Biochemist: Which surface does this minibinder cover on ThsB, the putative cyclic ADP-D-ribose synthase from Bacillus amyloliquefaciens?

Target: MGYRNGNYAAFYVSEPFSESSLGANATKDFVSYNMLRAWKGKDNNYPFNDSHDKTYNVRDGSDWEKTLKPRLRKRLDQSKNIIFFLSKHTENSKALREEIDYGINVKGLPVIVVYPELSEKSDIIDCTTKVFRSEVVNLWSRVPVFKDSMLKVPTIHIPYKKDQIKKALENKDFMINSKISAGSVYFYPC

Starting binder: QVRTRRVRLRFRAGGVDLDAVLEYSEDENVYRFSFDLRLAPGVTSRQARRVLEREVRRLHRAGEDEAANLAQIAINANLL

The two are predicted to dock like this:
Amino acid sequence: MGYRNGNYAAFYVSEPFSESSLGANATKDFVSYNMLRAWKGKDNNYPFNDSHDKTYNVRDGSDWEKTLKPRLRKRLDQSKNIIFFLSKHTENSKALREEIDYGINVKGLPVIVVYPELSEKSDIIDCTTKVFRSEVVNLWSRVPVFKDSMLKVPTIHIPYKKDQIKKALENKDFMINSKISAGSVYFYPC
Amino acid sequence: QVRTRRVRLRFRAGGVDLDAVLEYSEDENVYRFSFDLRLAPGVTSRQARRVLEREVRRLHRAGEDEAANLAQIAINANLL
Repeated sequence: MGYRNGNYAAFYVSEPFSESSLGANATKDFVSYNMLRAWKGKDNNYPFNDSHDKTYNVRDGSDWEKTLKPRLRKRLDQSKNIIFFLSKHTENSKALREEIDYGINVKGLPVIVVYPELSEKSDIIDCTTKVFRSEVVNLWSRVPVFKDSMLKVPTIHIPYKKDQIKKALENKDFMINSKISAGSVYFYPC
Repeated sequence: QVRTRRVRLRFRAGGVDLDAVLEYSEDENVYRFSFDLRLAPGVTSRQARRVLEREVRRLHRAGEDEAANLAQIAINANLL
């Protein structure tokens, strides 16, 4: 069993959870996460080591305190960072709040923030001024615990592009125990 | 070729103390924005935002656009 070798994908899934929420009624964030899994499935060298193991499996009626919360915490304990999918469809669900709070405030995990609706680096920041786009900043408030905690760990902000996600996943600076500064916000040059 | 580029803003007024740095690391091919923002007792986040927004406008009028952009990044990050 590897210590902290997993990438923990954090994403919104509608609640109360149902099996259709992983299929026909899947959220944008879950669809985007599932495409990441497909990239790994087609290319064994793609650097995604999914902490959800072989399947994401939140079942209807599962007990939060006895089953769901302990399970997500155990997966975070074995992770080296969080991949946080953040879009205008993201809602502040109980599960997502716990993942972000425990991952950042207890485990100190760096966060790779991926924006499913944004495909270019220029959608993240103005390439001339280096100022974050207002729509990106507004997204942080959709999960208040993220906005309030994001400076406690390194965060890297990237568009939803296969090669950009690969680059972030390969970067040891955004893995647990890196020497990179907390209290900073990171982004790649255009 | 520049290997590391760094722009800094030090600002202290209206109960707001901001030290902000934008660095580009050629070795890492990444920008890092970091800052230290301290507020005098009784200054709210809303008041601090207004003070910084005024400074952004002043810096732009003075032609100090890089410094203005640092203040704007700090405002946008809602880092209080």

Structural biologist: Its third strand pairs with a strand near the target's C-terminus, while its second helix lies against a neighbouring loop and helical patch. The structures and all effects on binding are computational judgements from a predicted interface, not measurements. Residues numbered up to 80 here are the binder's; higher numbers are the target's. Each design builds on the best so far, the template.

Biochemist: Does A77F+N78K gain or lose affinity? In the helix, Ala77 touches Trp140 and Asn78 touches Lys147.

Structural biologist: It gains a great deal of predicted affinity and becomes the template. Phe77 reaches Phe132, Trp140, Met150, Leu151 and Val185, while Lys78 meets Leu151. Filling that hydrophobic pocket probably helps, though neither change is isolated.

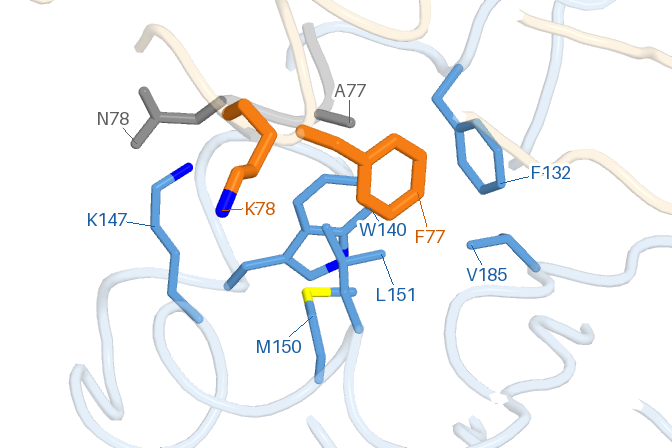
A77F+N78K beside Phe132, Trp140, Met150 and Leu151, with old side chains gray, new ones orange and target residues blue. These views use one predicted model apiece and draw its polar contacts as dashes; some don't hold up in repeat predictions, and the text doesn't count them.

Biochemist: What's the verdict on R3W? Arg3, in a loop, has no steady target contact.

Structural biologist: Slightly stronger predicted binding, so Trp3 joins the template. It rests against Tyr186, plausibly burying a little more aromatic surface.

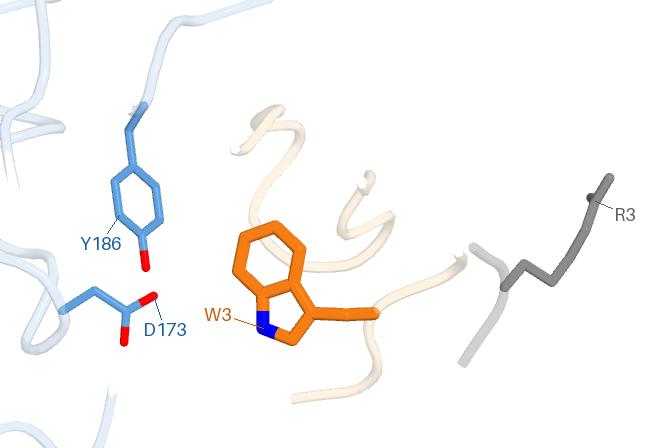
R3W near Asp173 and Tyr186, with the old binder laid onto the new pose.

Biochemist: How does V30I+F33M+L80Q affect recognition? On the pairing strand, Val30 touches Tyr186 and Tyr188, and Phe33 shares a backbone hydrogen bond with Val185. Terminal Leu80 grazes Val137 and Lys147.

Structural biologist: Predicted recognition suffers. Ile30 adds Ile156 and Phe174, and Met33 adds Val131, Phe132 and Phe187, but Gln80 has no steady partner. Contacts lost by Phe35, Asn69 and Gln72 may outweigh the gains.

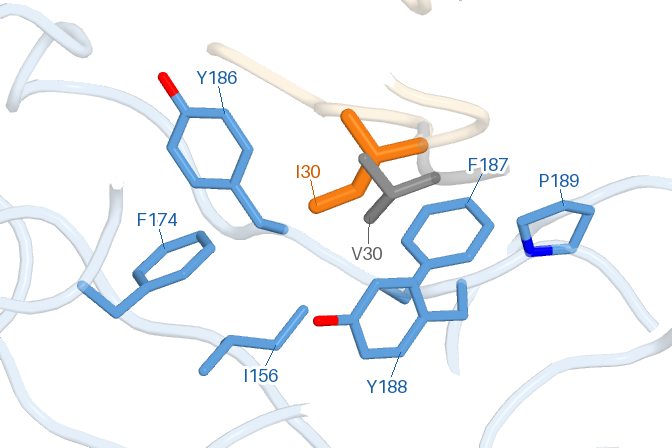
V30I among Ile156, Phe174, Tyr186 and Tyr188.

Biochemist: Any benefit from Y31E+N76V? Strand residue Tyr31 touches Lys130, Phe187 and Pro189 and pairs with Phe187's backbone. Helical Asn76 touches Val137, its backbone bonding to Lys147.

Structural biologist: None; it's a large predicted liability. Val76 stays by Val137 and Lys147, but the binder sits differently, with Glu31 bonding to the backbones of Phe132 and Val185. Losing the ring may unsettle the strand alignment.

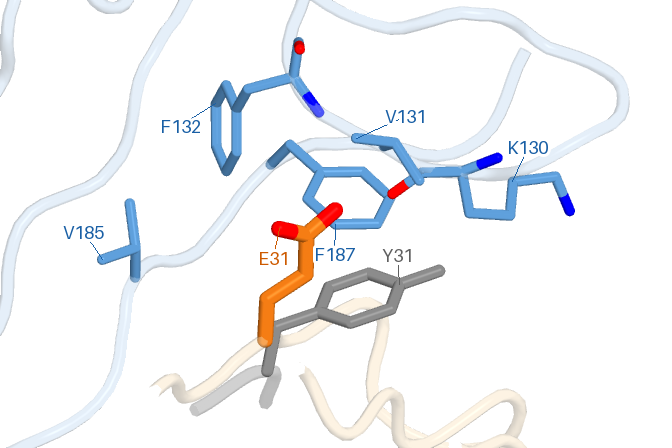
Y31E near Phe132, Val185 and Phe187, with the old binder superimposed on the new pose.

Biochemist: Is binding preserved in L22W+F35N+N69S? Strand residues Leu22 and Phe35 touch Phe187 and Leu151 respectively; helical Asn69 touches Thr129 and Val131.

Structural biologist: No, predicted binding falls sharply. The binder has no reliable placement, so contacts cannot explain why.

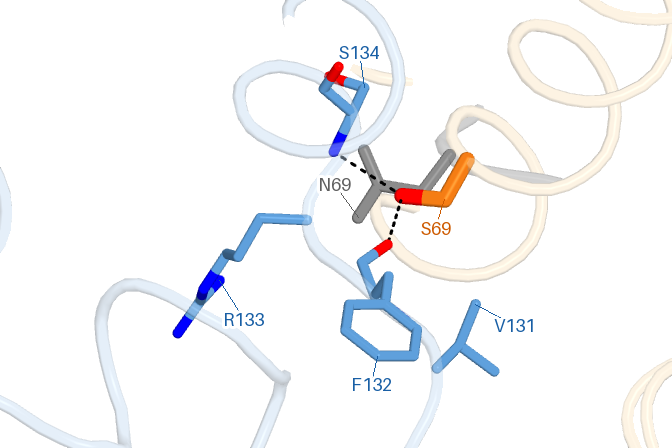
N69S with Val131, Phe132, Arg133 and Ser134, the old binder overlaid on the new pose.

Biochemist: Would E28S+R32F+F77I strengthen binding? Glu28's loop backbone bonds to Lys167, strand residue Arg32 lies against Ser184 and Tyr186, and Phe77 fills the pocket.

Structural biologist: No, it is expected to weaken greatly. Ser28 bonds to Asp173, and Phe32 meets Ala182, Gly183 and Tyr186. Ile77 keeps only Trp140 and Leu151, so an underfilled pocket is one plausible cause.

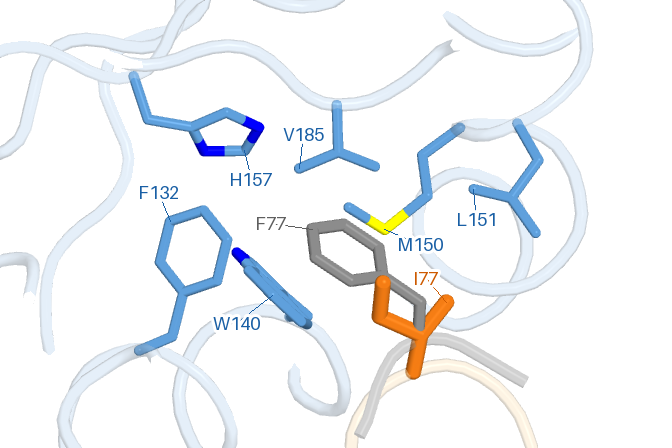
F77I amid Phe132, Trp140, Met150, Leu151 and Val185.

Biochemist: Does V30Q+F33L+L80V gain or lose affinity? Again, Val30 touches Tyr186 and Tyr188, Phe33 pairs with Val185, and Leu80 brushes Val137 and Lys147.

Structural biologist: It loses predicted affinity. Gln30 hydrogen-bonds to Asn171 and Asp173 but leaves Tyr186. Leu33 meets Phe132, Val185 and Phe187, and Val80's backbone bonds to Lys147. The new bonds may not repay the packing lost there and at Phe35, Gln72 and Asn76.

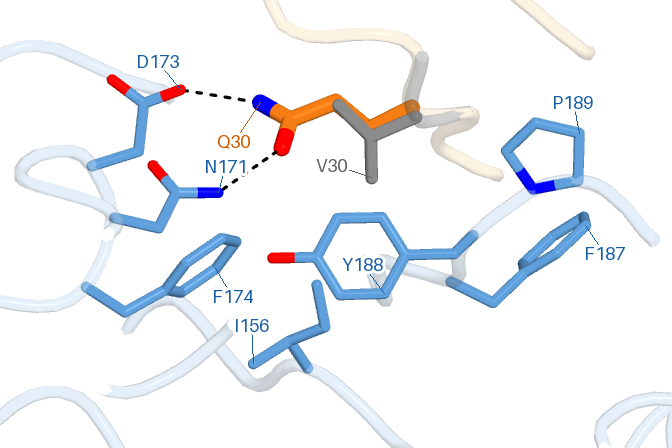
V30Q near Asn171, Asp173 and Tyr188.

Biochemist: What's the verdict on F33L+R38E? Phe33 pairs with Val185; Arg38, further along the strand, has no steady partner.

Structural biologist: Much weaker predicted binding. Leu33 keeps the pairing and touches Phe132, while Glu38 stays unengaged. Val30, Asn69 and Gln72 lose contacts. The charge reversal might act indirectly, but the contacts don't settle it.

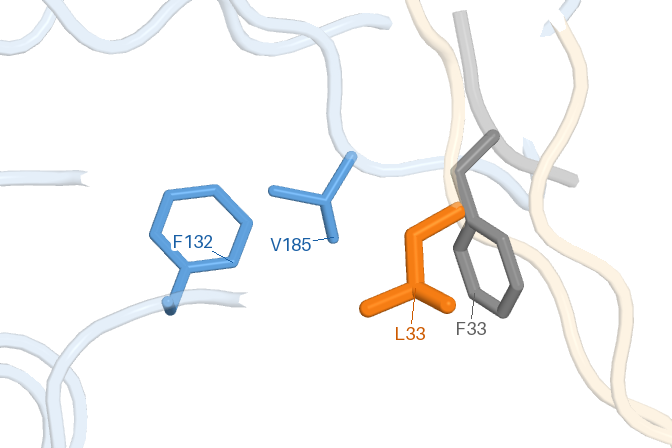
F33L beside Phe132 and Val185.

Biochemist: How does R32F+F35K+L80Q affect recognition? Arg32 touches Ser184 and Tyr186, Phe35 touches Leu151, and Leu80 skims Val137 and Lys147.

Structural biologist: Predicted recognition suffers badly, and no dependable arrangement emerges. Both designs making Phe35 polar end this way, so it might support the binder's fold, though other changes accompany it.

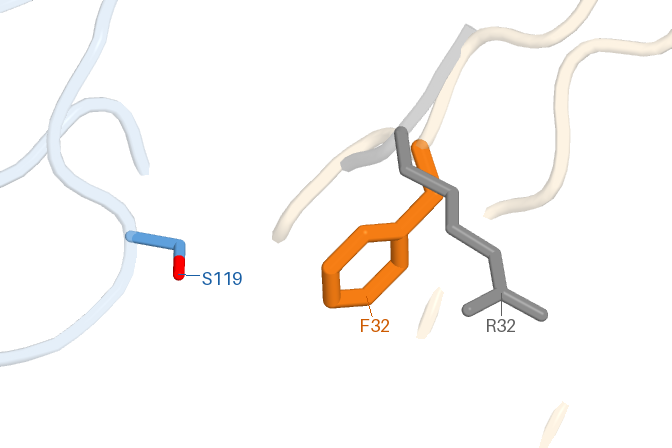
R32F with Ser119, the old binder laid onto the new pose.

Biochemist: Any benefit from N29Y+R32F+Q72V? Strand residue Asn29 touches Pro189, Arg32 touches Ser184 and Tyr186, and helical Gln72 touches Val131.

Structural biologist: None; the computed loss is large, with the placement too uncertain to interpret. Every design carrying R32F fares far worse, which casts suspicion without isolating it.

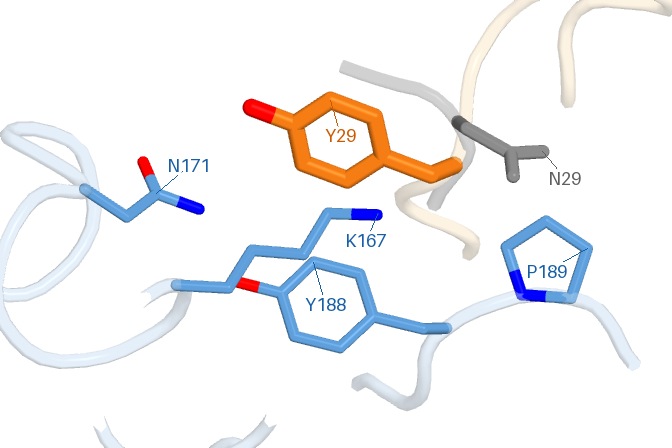
N29Y with Lys167, Asn171, Tyr188 and Pro189.

Biochemist: Is binding preserved in Q1G+V30R? N-terminal Gln1 hydrogen-bonds to Asp173, and Val30 sits against Tyr186 and Tyr188.

Structural biologist: No, modelled binding drops steeply. Gly1 loses the bond. Arg30 forms a salt bridge with Asp173 and touches Phe174 and Tyr188, but leaves Tyr186, while Phe77 slips from Phe132 and Val185. The charge pair seemingly cannot offset the disturbed packing.

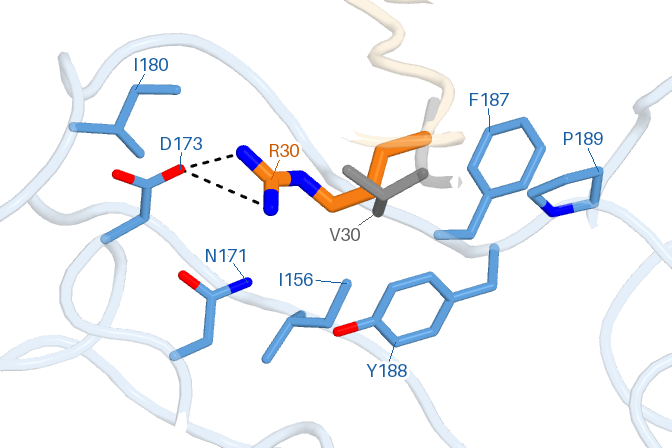
V30R near Asn171, Asp173 and Tyr188.

Biochemist: Would F33L+I73N+K78N strengthen binding? Phe33 pairs with Val185; in the helix, Ile73 touches Val131 and Lys78 only grazes Leu151.

Structural biologist: Yes, predicted binding strengthens, and this becomes the template. Asn73 hydrogen-bonds to the backbones of Lys130 and Phe132, Leu33 nestles against Phe132 and Phe187, and Asn78 still just brushes Leu151. Ser34 also gains a bond to Ser184. Since Leu33 appears in losing designs too, the amide satisfying the target loop's backbone is an attractive, unproven explanation.

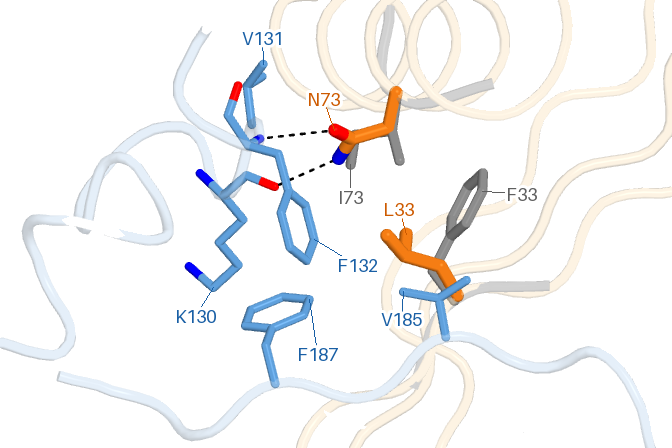
F33L+I73N beside Lys130, Val131, Phe132 and Phe187.

Biochemist: Does Q1S+S34T gain or lose affinity? Gln1 bonds to Asp173, and strand residue Ser34 to Ser184.

Structural biologist: Neither; predicted affinity is conserved, and the template stays. Thr34's hydroxyl can serve like serine's, and the Ser184 bond persists. Ser1 lets go of Asp173, suggesting that bond matters little.

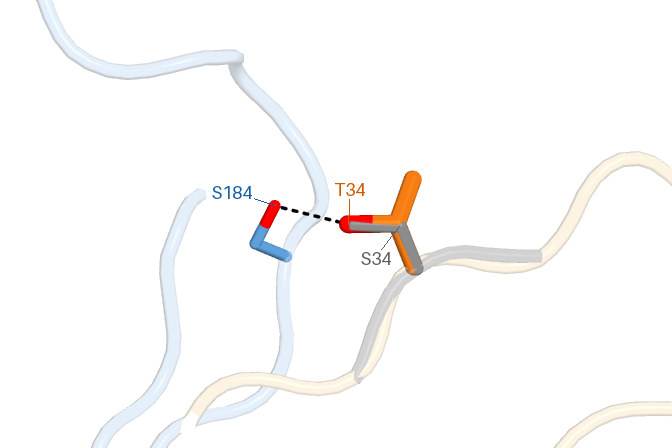
S34T beside Ser184.

Biochemist: What's the verdict on Y31W+N73Q+F77L? Tyr31 touches Lys130, Phe187 and Pro189, Asn73 bonds to the loop backbone, and Phe77 occupies the pocket.

Structural biologist: No real predicted difference, so the template stands. Trp31 and Gln73 reproduce those interactions, and Leu77, unlike isoleucine, reaches all of phenylalanine's partners. Each apparently preserves the chemistry its site needs.

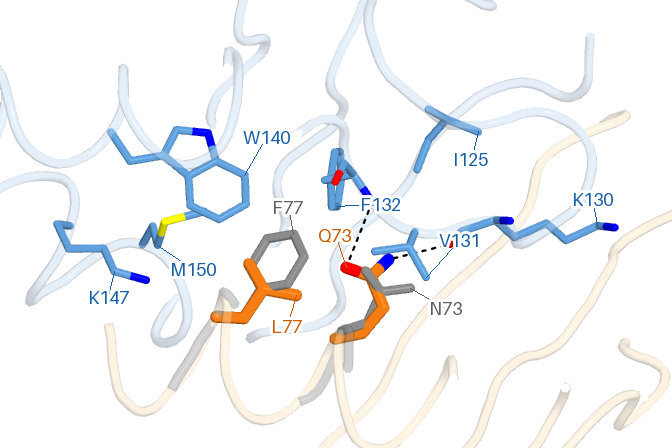
F77L+N73Q among Lys130, Phe132, Trp140 and Met150.

Biochemist: How does Q1H+V30Y+N78W affect recognition? Gln1 bonds to Asp173, Val30 touches Tyr186 and Tyr188, and Asn78 grazes Leu151.

Structural biologist: Predicted recognition suffers. His1 and Tyr30 both bond to Asp173, Tyr30 adds Phe174, and Trp78 leans on Leu151. However, Trp3 leaves Tyr186, Leu33 leaves Phe187 and Asn76 leaves Val137, so the combined bulk may disturb the fit.

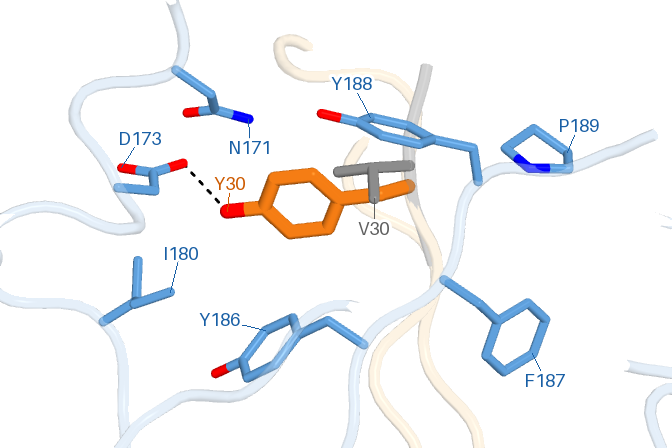
V30Y near Asp173, Tyr186 and Tyr188.

Biochemist: Any benefit from N29D+S34T? Asn29 touches Pro189, and Ser34 bonds to Ser184.

Structural biologist: No predicted benefit or harm, and neither change is kept. Both contacts survive, and Asp29 adds a salt bridge to Lys167, perhaps worth little against competing water.

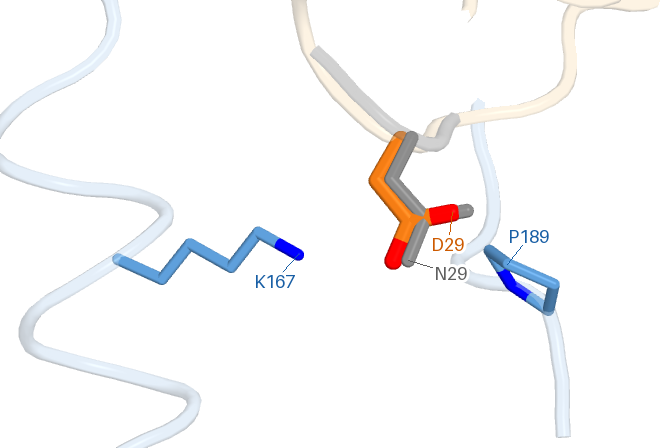
N29D beside Lys167 and Pro189.

Biochemist: Is binding preserved in N29D+V30Y+N69F? Asn29 touches Pro189, Val30 touches Tyr186 and Tyr188, and Asn69 touches Thr129 and Val131.

Structural biologist: Yes, predicted binding is essentially preserved, leaving the template unchanged. Asp29 pairs with Lys167, Tyr30 adds Asp173 and Phe174, and Phe69 keeps asparagine's partners. Contacts lost by Gln1 and Trp3 may cancel the gains.

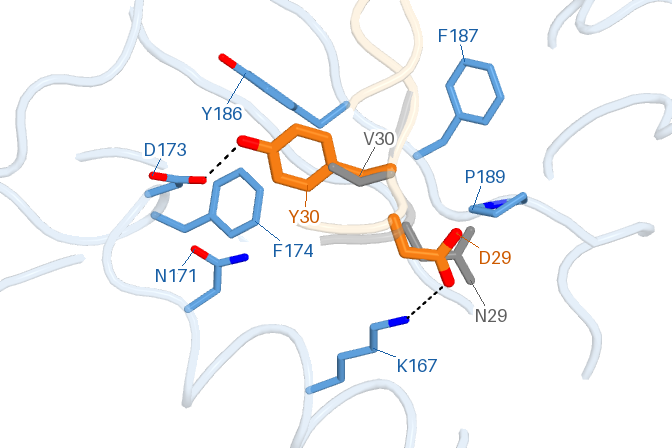
V30Y+N29D near Lys167, Asp173, Phe174 and Pro189.

Biochemist: Which design ranks best overall?

Structural biologist: The one carrying R3W+F33L+I73N+A77F, with position 78 back to asparagine. Its interface is confidently modelled, and its predicted binding is far better than the start's.

Its sequence: QVWTRRVRLRFRAGGVDLDAVLEYSEDENVYRLSFDLRLAPGVTSRQARRVLEREVRRLHRAGEDEAANLAQNAINFNLL

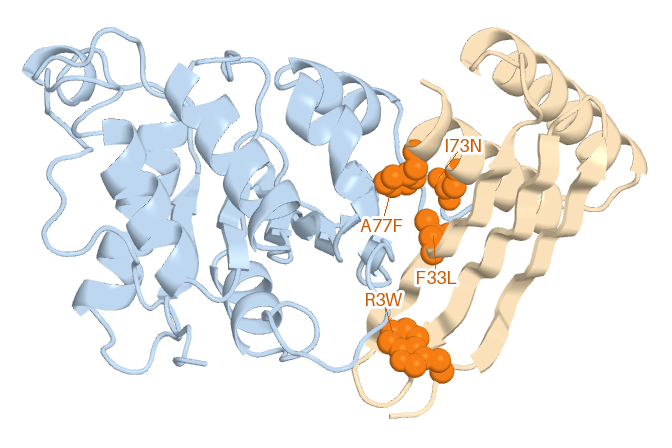
The whole final complex, with the target pale blue, the binder pale orange and side chains differing from the start as orange spheres.

Biochemist: So what does this target want from a binder?

Structural biologist: On the helix, the predictions favor phenylalanine or leucine at 77, filling the pocket around Trp140, and an amide at 73, bonding to the backbones of Lys130 and Phe132. On the strand pairing with Val185 and Phe187, they favor an aromatic at 31 and accept leucine at 33 alongside that amide, with serine or threonine at 34. Tryptophan at 3 adds a little. Nothing tried at 30 beats valine, though tyrosine can be tolerated.

They disfavor designs with glutamate at 31 or 38, arginine at 30, phenylalanine at 32, polar residues at 35 or isoleucine at 77, although each comes with other changes. New salt bridges to Lys167 or Asp173 bring no predicted gain in these designs, so the pocket, the loop backbone and the strand pairing come first.